Designing a minibinder against a Herbaspirillum nucleotide-binding protein

A surface that mixes oily side chains with acidic ones poses a chemical problem. Covering its nonpolar groups is favorable, but covering a carboxylate strips it of water, a cost that a polar partner must repay. The site considered here, on a nucleotide-binding protein from Herbaspirillum, is such a surface.

Target sequence: MAKVYISDTNIWIDFHHASLLNELFKLPFSLCCTEFVAFELDEPDLKPLIQLGLIIEPLSGEEIQQLEQLTQQHNNPSLADMSCYYLAKERQMPLLTGDGKLRTLAKNESVQVHGALWLLDQLVAHKVVLPNRAAAALQTMLDNNARLPAAECRIRFEHWN

Starting sequence of the 91-residue minibinder: DEELRRLKRRRRDRFKFKLFRAMRELREGGPDDPEEAIKFLKELASRFFNTDDFDLFDEEDREYFRSLFRKFIRRFLRFYRKFKEEEREHQ

A model of the two together, with the target as the first chain:
């Protein structure tokens, strides 16, 4: 069974801007989001993502109650993004996020966490995209205000250009 | 200003949780027909939108809740049948 990674809203938005959404589903692992993300995400349209293999994870009534308690303690990450962290923690799934608060929460709970740069690395490593396309995508993400660590971006530009 | 933003976020999250709880109840014990499930959700929203407490919200909040509910209904149809089928497979 392929490993399943749960992504917050920003990952979907970043890869939509970079025109690499279809390519994410060519990687040798599965991608999911929560029903909260599925209902919040206006762009990209969820319909093509489901057809590409996106898994939407439902929450039980108890999980919804626990998520509500969790969100009362945290002011910064959205409800949708907190739902991804919650499920990653509860079901021991790796989390894909660029949010610094979520990254800190995940690491404190020993949840594996990766971001957009890691996904770009995966696309290059699995030969889904050529390095120069990954570099162009990274630049497009930055042009659309993706918050990515500058030093890590420079390393990728040096390798991929 | 920051306290007002936190209050608004909490109110909006509370409404979202009400909608998701209702959807969960419909999946577990509601009708298979999405049109009947939507009637339940519309009744819930009618009670929320017609309360005296709702009239105390500012216009920005009221428009947010109406927009959110329209978005929720639009998206509910896309997912409800699939969720009901998955629920039966796991019973």
């Amino acid at each position: 069974m392929a490993k399943v990674y749960i992504s917050d809203t920003n990952i979907w938005i970043d890869f939509h801007h970079a025109s690499l959404l279809n390519e994410l589903f060519k990687l040798p692992f599965s991608l999911c989001c929560t029903e909260f993300v599925a209902f919040e995400l206006d762009e990209p349209d969820l319909k093509p993502l489901i057809q590409l293999g996106l898994i939407i994870e439902p929450l039980s009534g108890e999980e919804i109650q626990q998520l509500e308690q969790l969100t009362q303690q945290h002011n910064n990450p959205s409800l949708a993004d907190m739902s991804c962290y919650y499920l990653a923690k509860e079901r021991q799934m790796p989390l894909l996020t660029g949010d610094g608060k979520l990254r800190t929460l995940a690491k404190n709970e020993s949840v594996q966490v990766h971001g957009a740069l890691w996904l770009l690395d995966q696309l290059v490593a699995h030969k889904v995209v050529l390095p120069n396309r990954a570099a162009a995508a990274l630049q497009t993400m930055l042009d659309n205000n993706a918050r990515l660590p500058a030093a890590e971006c420079r390393i990728r530009f040096e390798h991929w250009n | 200003d920051e306290e007002l933003r936190r209050l608004k976020r909490r109110r909006r999250d509370r409404f979202k949780f009400k909608l998701f709880r209702a959807m969960r109840e419909l999946r577990e014990g509601g009708p298979d027909d999405p049109e009947e499930a939507i009637k339940f959700l519309k009744e819930l929203a009618s009670r929320f939108f017609n309360t005296d407490d709702f009239d105390l919200f500012d216009e920005e909040d009221r428009e947010y809740f109406r927009s959110l509910f329209r978005k929720f209904i639009r998206r509910f149809l896309r997912f409800y049948r699939k969720f009901k089928e998955e629920e039966r497979e796991h019973q």

All structures and outcomes below came from computation, and none has been checked by experiment.

The starting design met the target with two helices. On helix 1, F17 and F20 covered a nonpolar patch that included target F36, F39, I64 and L79, while K16, R21 and R27 paired with target E40, E68 and E35. On helix 4, F72 and F79 lay against target F39, and K71, R75 and R78 faced target D42 and D45. Each new design was made from the current lead, the best design up to that point, and compared with it. Every substitution was in the binder.

The first design combined R24S with D58S and was a better predicted binder than the start. R24, on helix 1, had only grazed the target from L59 to I64, whereas the short serine formed a hydrogen bond to the backbone of target G61. Binder position 58, in a loop, had no lasting contact with either side chain, although removing its acid may have eased repulsion from the acidic site. Neither substitution could be credited alone, and both were carried into the new lead.

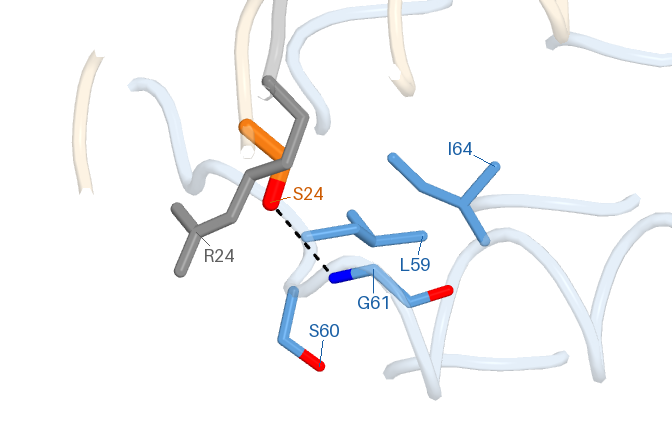
R24S beside target L59, S60, G61 and I64, with the old side chain gray, the new one orange and the target's residues blue. Here and below, any dashes link polar atoms that lie close in one sampled model; only those that persist from model to model count as bonds in the text.

R27Q with F79H gave a far poorer predicted binder. In the lead, binder R27 formed a salt bridge with target E35 and a hydrogen bond to the L59 backbone, while binder F79 rested on target I50. The variant could not be placed reliably on the target, so its contacts were unknown. Losing a charge on one helix and making a ring more polar on the other could each have contributed.

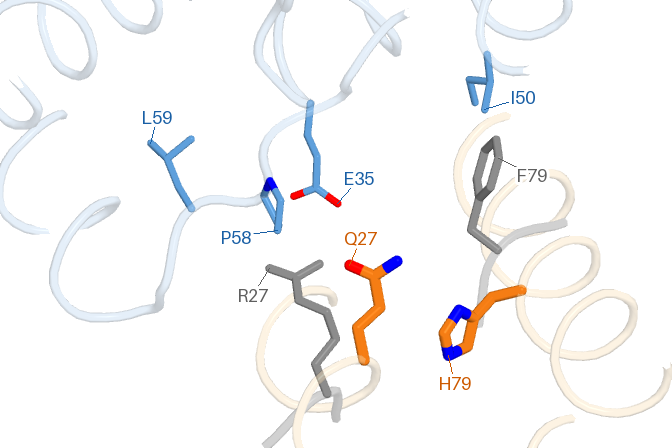
R27Q and F79H with target E35, I50, P58 and L59.

The pair R6L and K71Y made a poorer predicted binder. Leucine at binder position 6 touched target N75, as arginine had. On helix 4, K71 had bonded to the backbone of target F39 and E40 and paired with D42, but tyrosine merely lay against target F39 and K47. Binder R75 also lost its contacts with target A38 and F39. The loss of these polar interactions was a plausible cause, though this design did not separate the two substitutions.

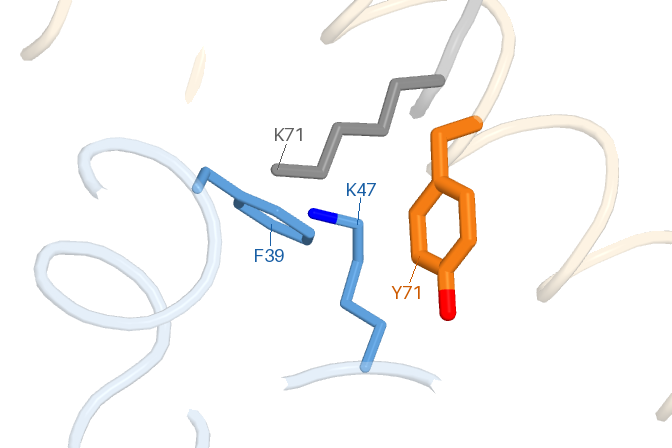
K71Y near target F39 and K47, with the old binder laid onto the new pose.

With F17Q and F20I, the design was a far poorer predicted binder. Binder F17 had contacted target F36, I64, L67, E68 and L79, and binder F20 had covered target E35, F36 and F39. No dependable model of the new complex emerged. A polar amide and a smaller branched side chain were presumably ill suited to covering this largely nonpolar patch, but their separate effects were unknown.

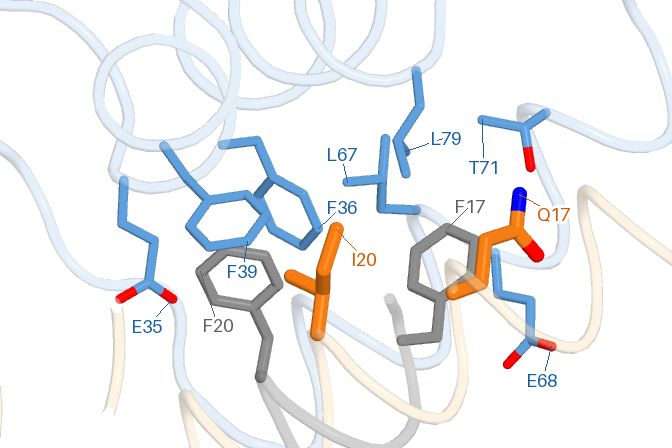
F17Q and F20I near target F36, F39, L67 and L79, with the variant laid onto the earlier design's pose.

R9E left predicted binding about the same. The arginine, early in helix 1, had donated a hydrogen bond to the backbone of target N75, and glutamate made no persistent contact. That even a charge reversal was tolerated suggested that this bond contributed little, as is common where water competes for the same groups. The lead was retained.

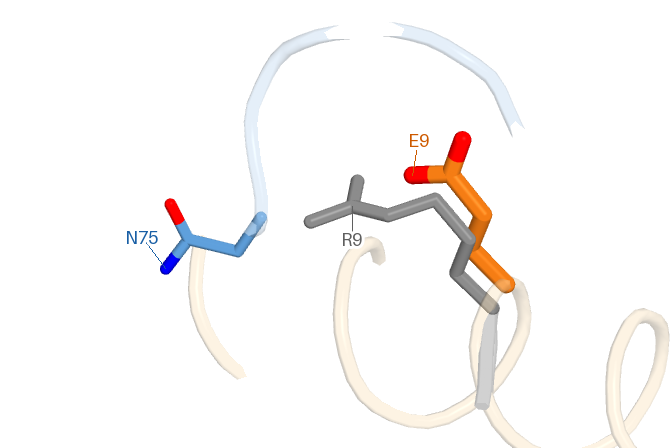
R9E near target N75.

Combining K16R and F17V produced a poorer predicted binder. Arginine at binder position 16 still touched target L79 but lacked the lysine's salt bridge to E40. Valine at 17 reached target E68 and L79 while losing F36, I64 and L67, and binder R21 lost its pairing with target E68. Valine was probably too short to fill the patch, although the lost salt bridges could also have mattered.

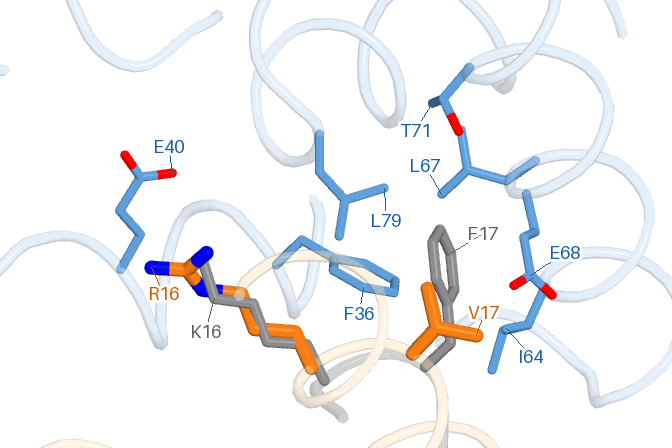
F17V and K16R with target F36, E40, I64, L67 and L79.

R6K gave a comparable predicted binder and was not kept. Lysine only brushed target N75, where arginine had made firmer contact. The exact side chain at this end of helix 1 appeared to matter little.

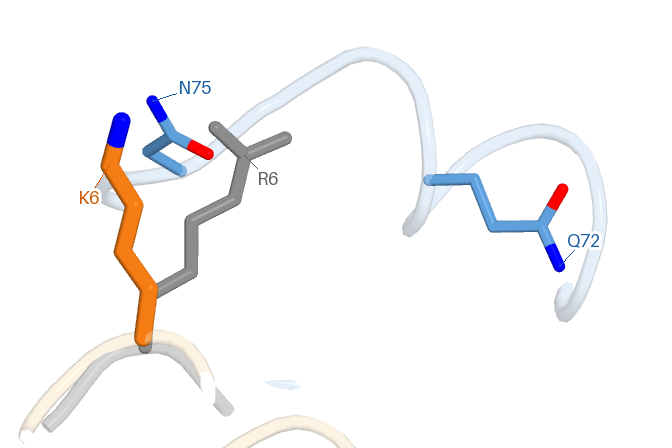
R6K near target Q72 and N75.

The design carrying S24L and F72L was a far poorer predicted binder. Leucine at binder position 24 could not reproduce the serine's hydrogen bond to target G61 and only skimmed that region, and binder R27 lost its bond to the target L59 backbone. Leucine at 72 still touched target F39. Exposed backbone may have been poorly served by a nonpolar neighbor, or F39 by a smaller, nonaromatic partner, and the contacts did not settle which.

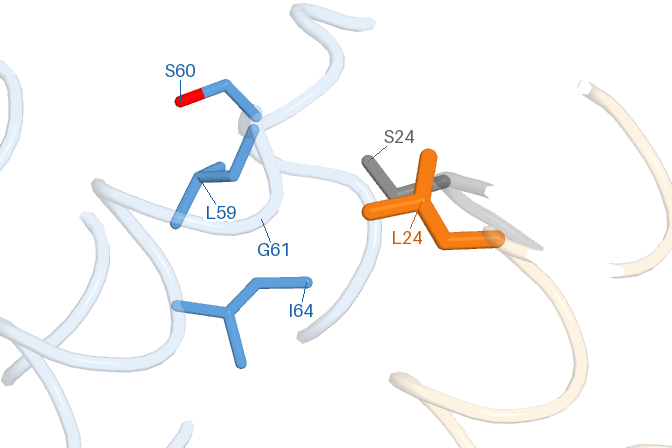
S24L beside target L59, S60, G61 and I64.

R21T together with R27L also yielded a far poorer predicted binder. The pair removed the binder arginines that had formed salt bridges with target E68 and E35, and the position of the variant on the target was left uncertain. Both designs that replaced R27 had now fared badly, which suggested that target E35 needed a positive partner, but each had carried another substitution.

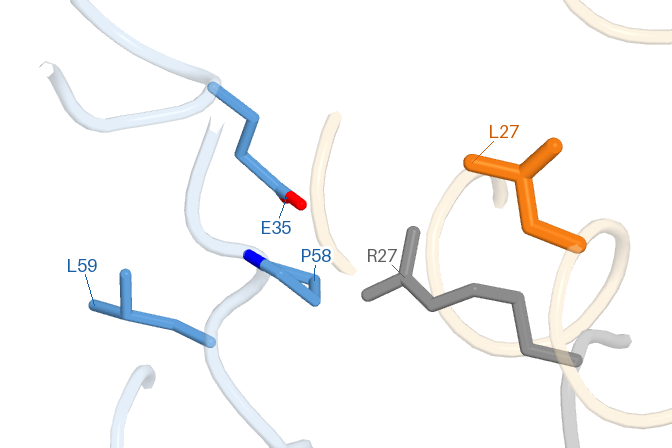
R27L near target E35, P58 and L59.

R21Q and R75K together made a better predicted binder. Glutamine at binder position 21 gave up the salt bridge with target E68, instead bonding to the G61 backbone and fitting against G61 and I64. Lysine at 75 preserved the arginine's contacts, including hydrogen bonds to the backbone of target A38, F39 and L41 and the salt bridge with D42. The visible change was thus at 21, though the gain belonged to the pair, and the E68 salt bridge was evidently dispensable. Both substitutions joined S24 and S58 in the current lead.

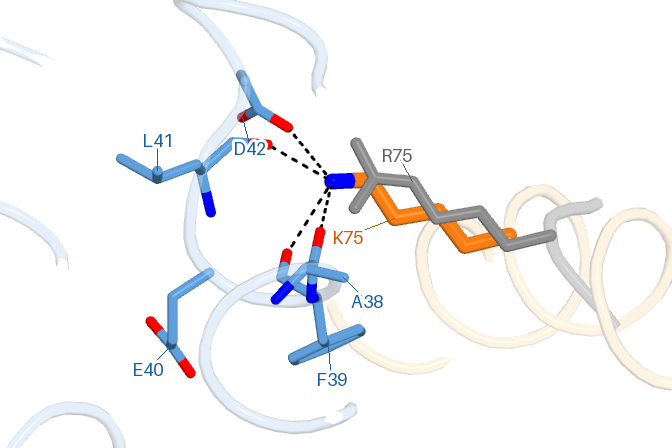
R75K with target A38, F39, E40, L41 and D42.

R14L made no appreciable difference to predicted binding. Both side chains at this helix 1 position had only glancing contact with target E68, so there was apparently little to lose or gain. The lead kept its arginine.

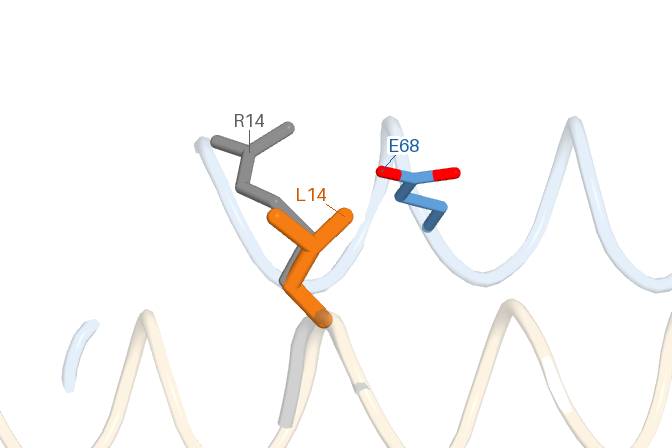
R14L near target E68.

On its own, K71L gave a poorer predicted binder. Leucine maintained contact with target F39 but could supply neither the hydrogen bonds to the F39 and E40 backbone nor the salt bridge to D42. Backbone carbonyls beside a carboxylate make a natural site for a lysine's ammonium group. Together with the earlier tyrosine, this result implied that nonpolar contact at binder position 71 could not replace those interactions.

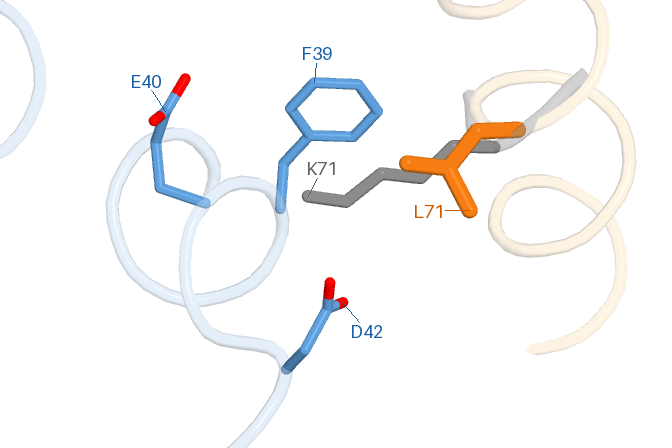
K71L with target F39, E40 and D42.

R10L with F17L was about as good a predicted binder as the lead, which stayed in place. Binder R10 had held no stable contact, and leucine there just grazed target Q72. Leucine at 17 lost target L67 but still reached F36, I64, E68 and L79. Compared with the earlier valine and glutamine designs, this suggested that the position needed nonpolar reach more than an aromatic ring, although all three came with a second substitution.

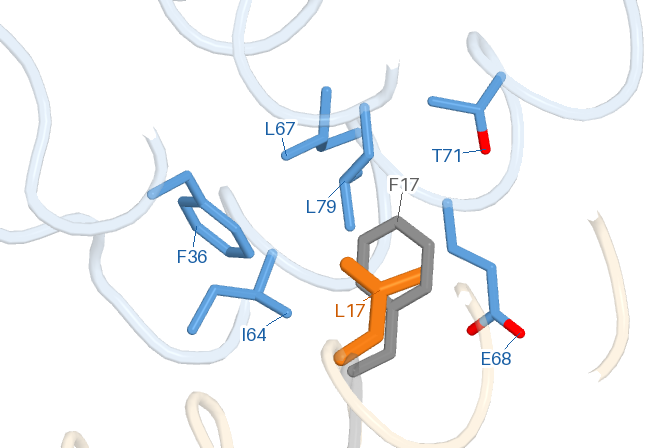
F17L among target F36, I64, L67, E68 and L79.

R9K and F20R resulted in a far poorer predicted binder. Lysine at binder position 9 lost the arginine's hydrogen bonds to the backbone of target N75 and P77. Arginine at 20 still lay against target F36 and F39, but it lost contact with E35 and formed no salt bridge. Since position 9 had tolerated glutamate in an earlier lead, the likelier cause was an unpaired charge set against two aromatic rings.

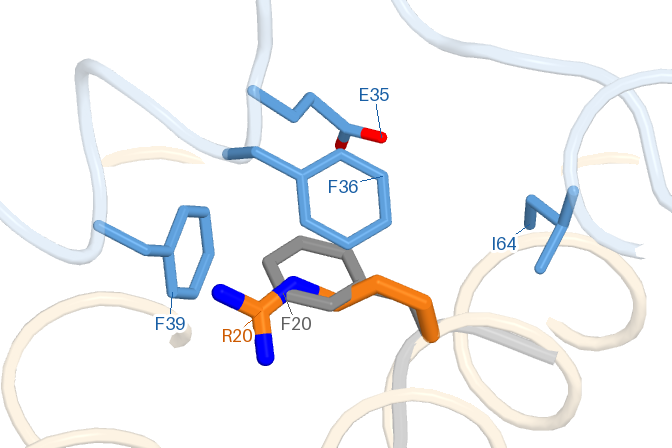
F20R with target E35, F36, F39 and I64.

S24R, which restored the starting residue, produced a better predicted binder and became the current lead. The serine's bond to target G61 gave way to an arginine bond to the L59 backbone and contact with S60. Binder R27 lost its own bond to L59, while binder R74 gained a salt bridge with target D42. In the starting design R24 had scarcely engaged this region, so its value may have depended on its neighbors, perhaps because Q21 now satisfied G61. The early gain from R24S and D58S was therefore no evidence of a general preference for serine.

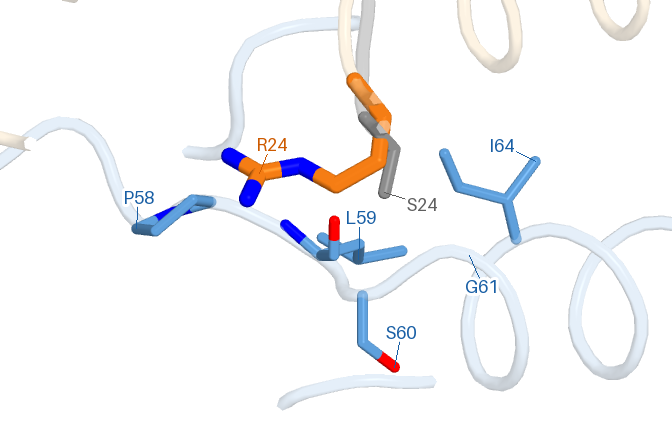
S24R beside target P58, L59, S60, G61 and I64.

This design was the best overall. It differed from the start by R21Q, D58S and R75K, and it was a far better predicted binder, with a confidently modelled interface.

Final sequence: DEELRRLKRRRRDRFKFKLFQAMRELREGGPDDPEEAIKFLKELASRFFNTDDFDLFSEEDREYFRSLFRKFIRKFLRFYRKFKEEEREHQ

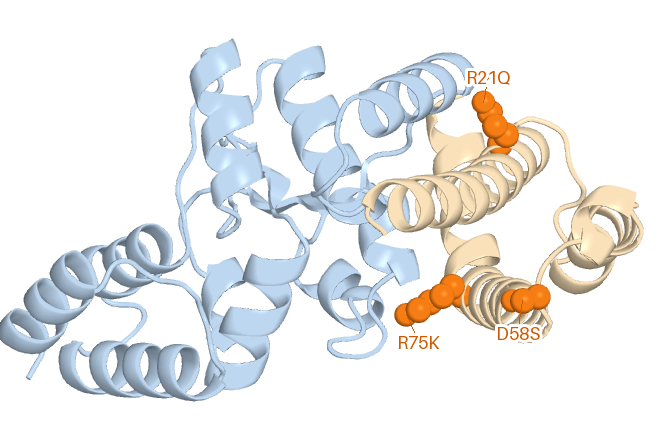
The final complex, with the target pale blue, the binder pale orange and the side chains that differ from the start as orange spheres.

The predictions favored a nonpolar center flanked by well-placed charges and hydrogen bond donors. On helix 1, they favored phenylalanine at binder position 20, against target F36 and F39, and phenylalanine or leucine at 17, reaching target F36, I64 and L79. On helix 4, the best design kept F72, F79 and F83 around target F39, with the latter two extending to I56, though none was varied alone. Around this center, the favored binder residues were lysines at 71 and 75 for target D42 and the nearby backbone, K16 and R27 for target E40 and E35, and Q21 and R24 for the target backbone at G61 and L59. Single substitutions supported K71 and R24 most directly, whereas binder positions 6, 9 and 14 tolerated the single changes tried. The predictions argued against uncharged replacements for K71 and, less directly because the substitutions came in pairs, against removing the charge at 27, placing leucine at 24, or putting short, polar or charged side chains on the nonpolar patch.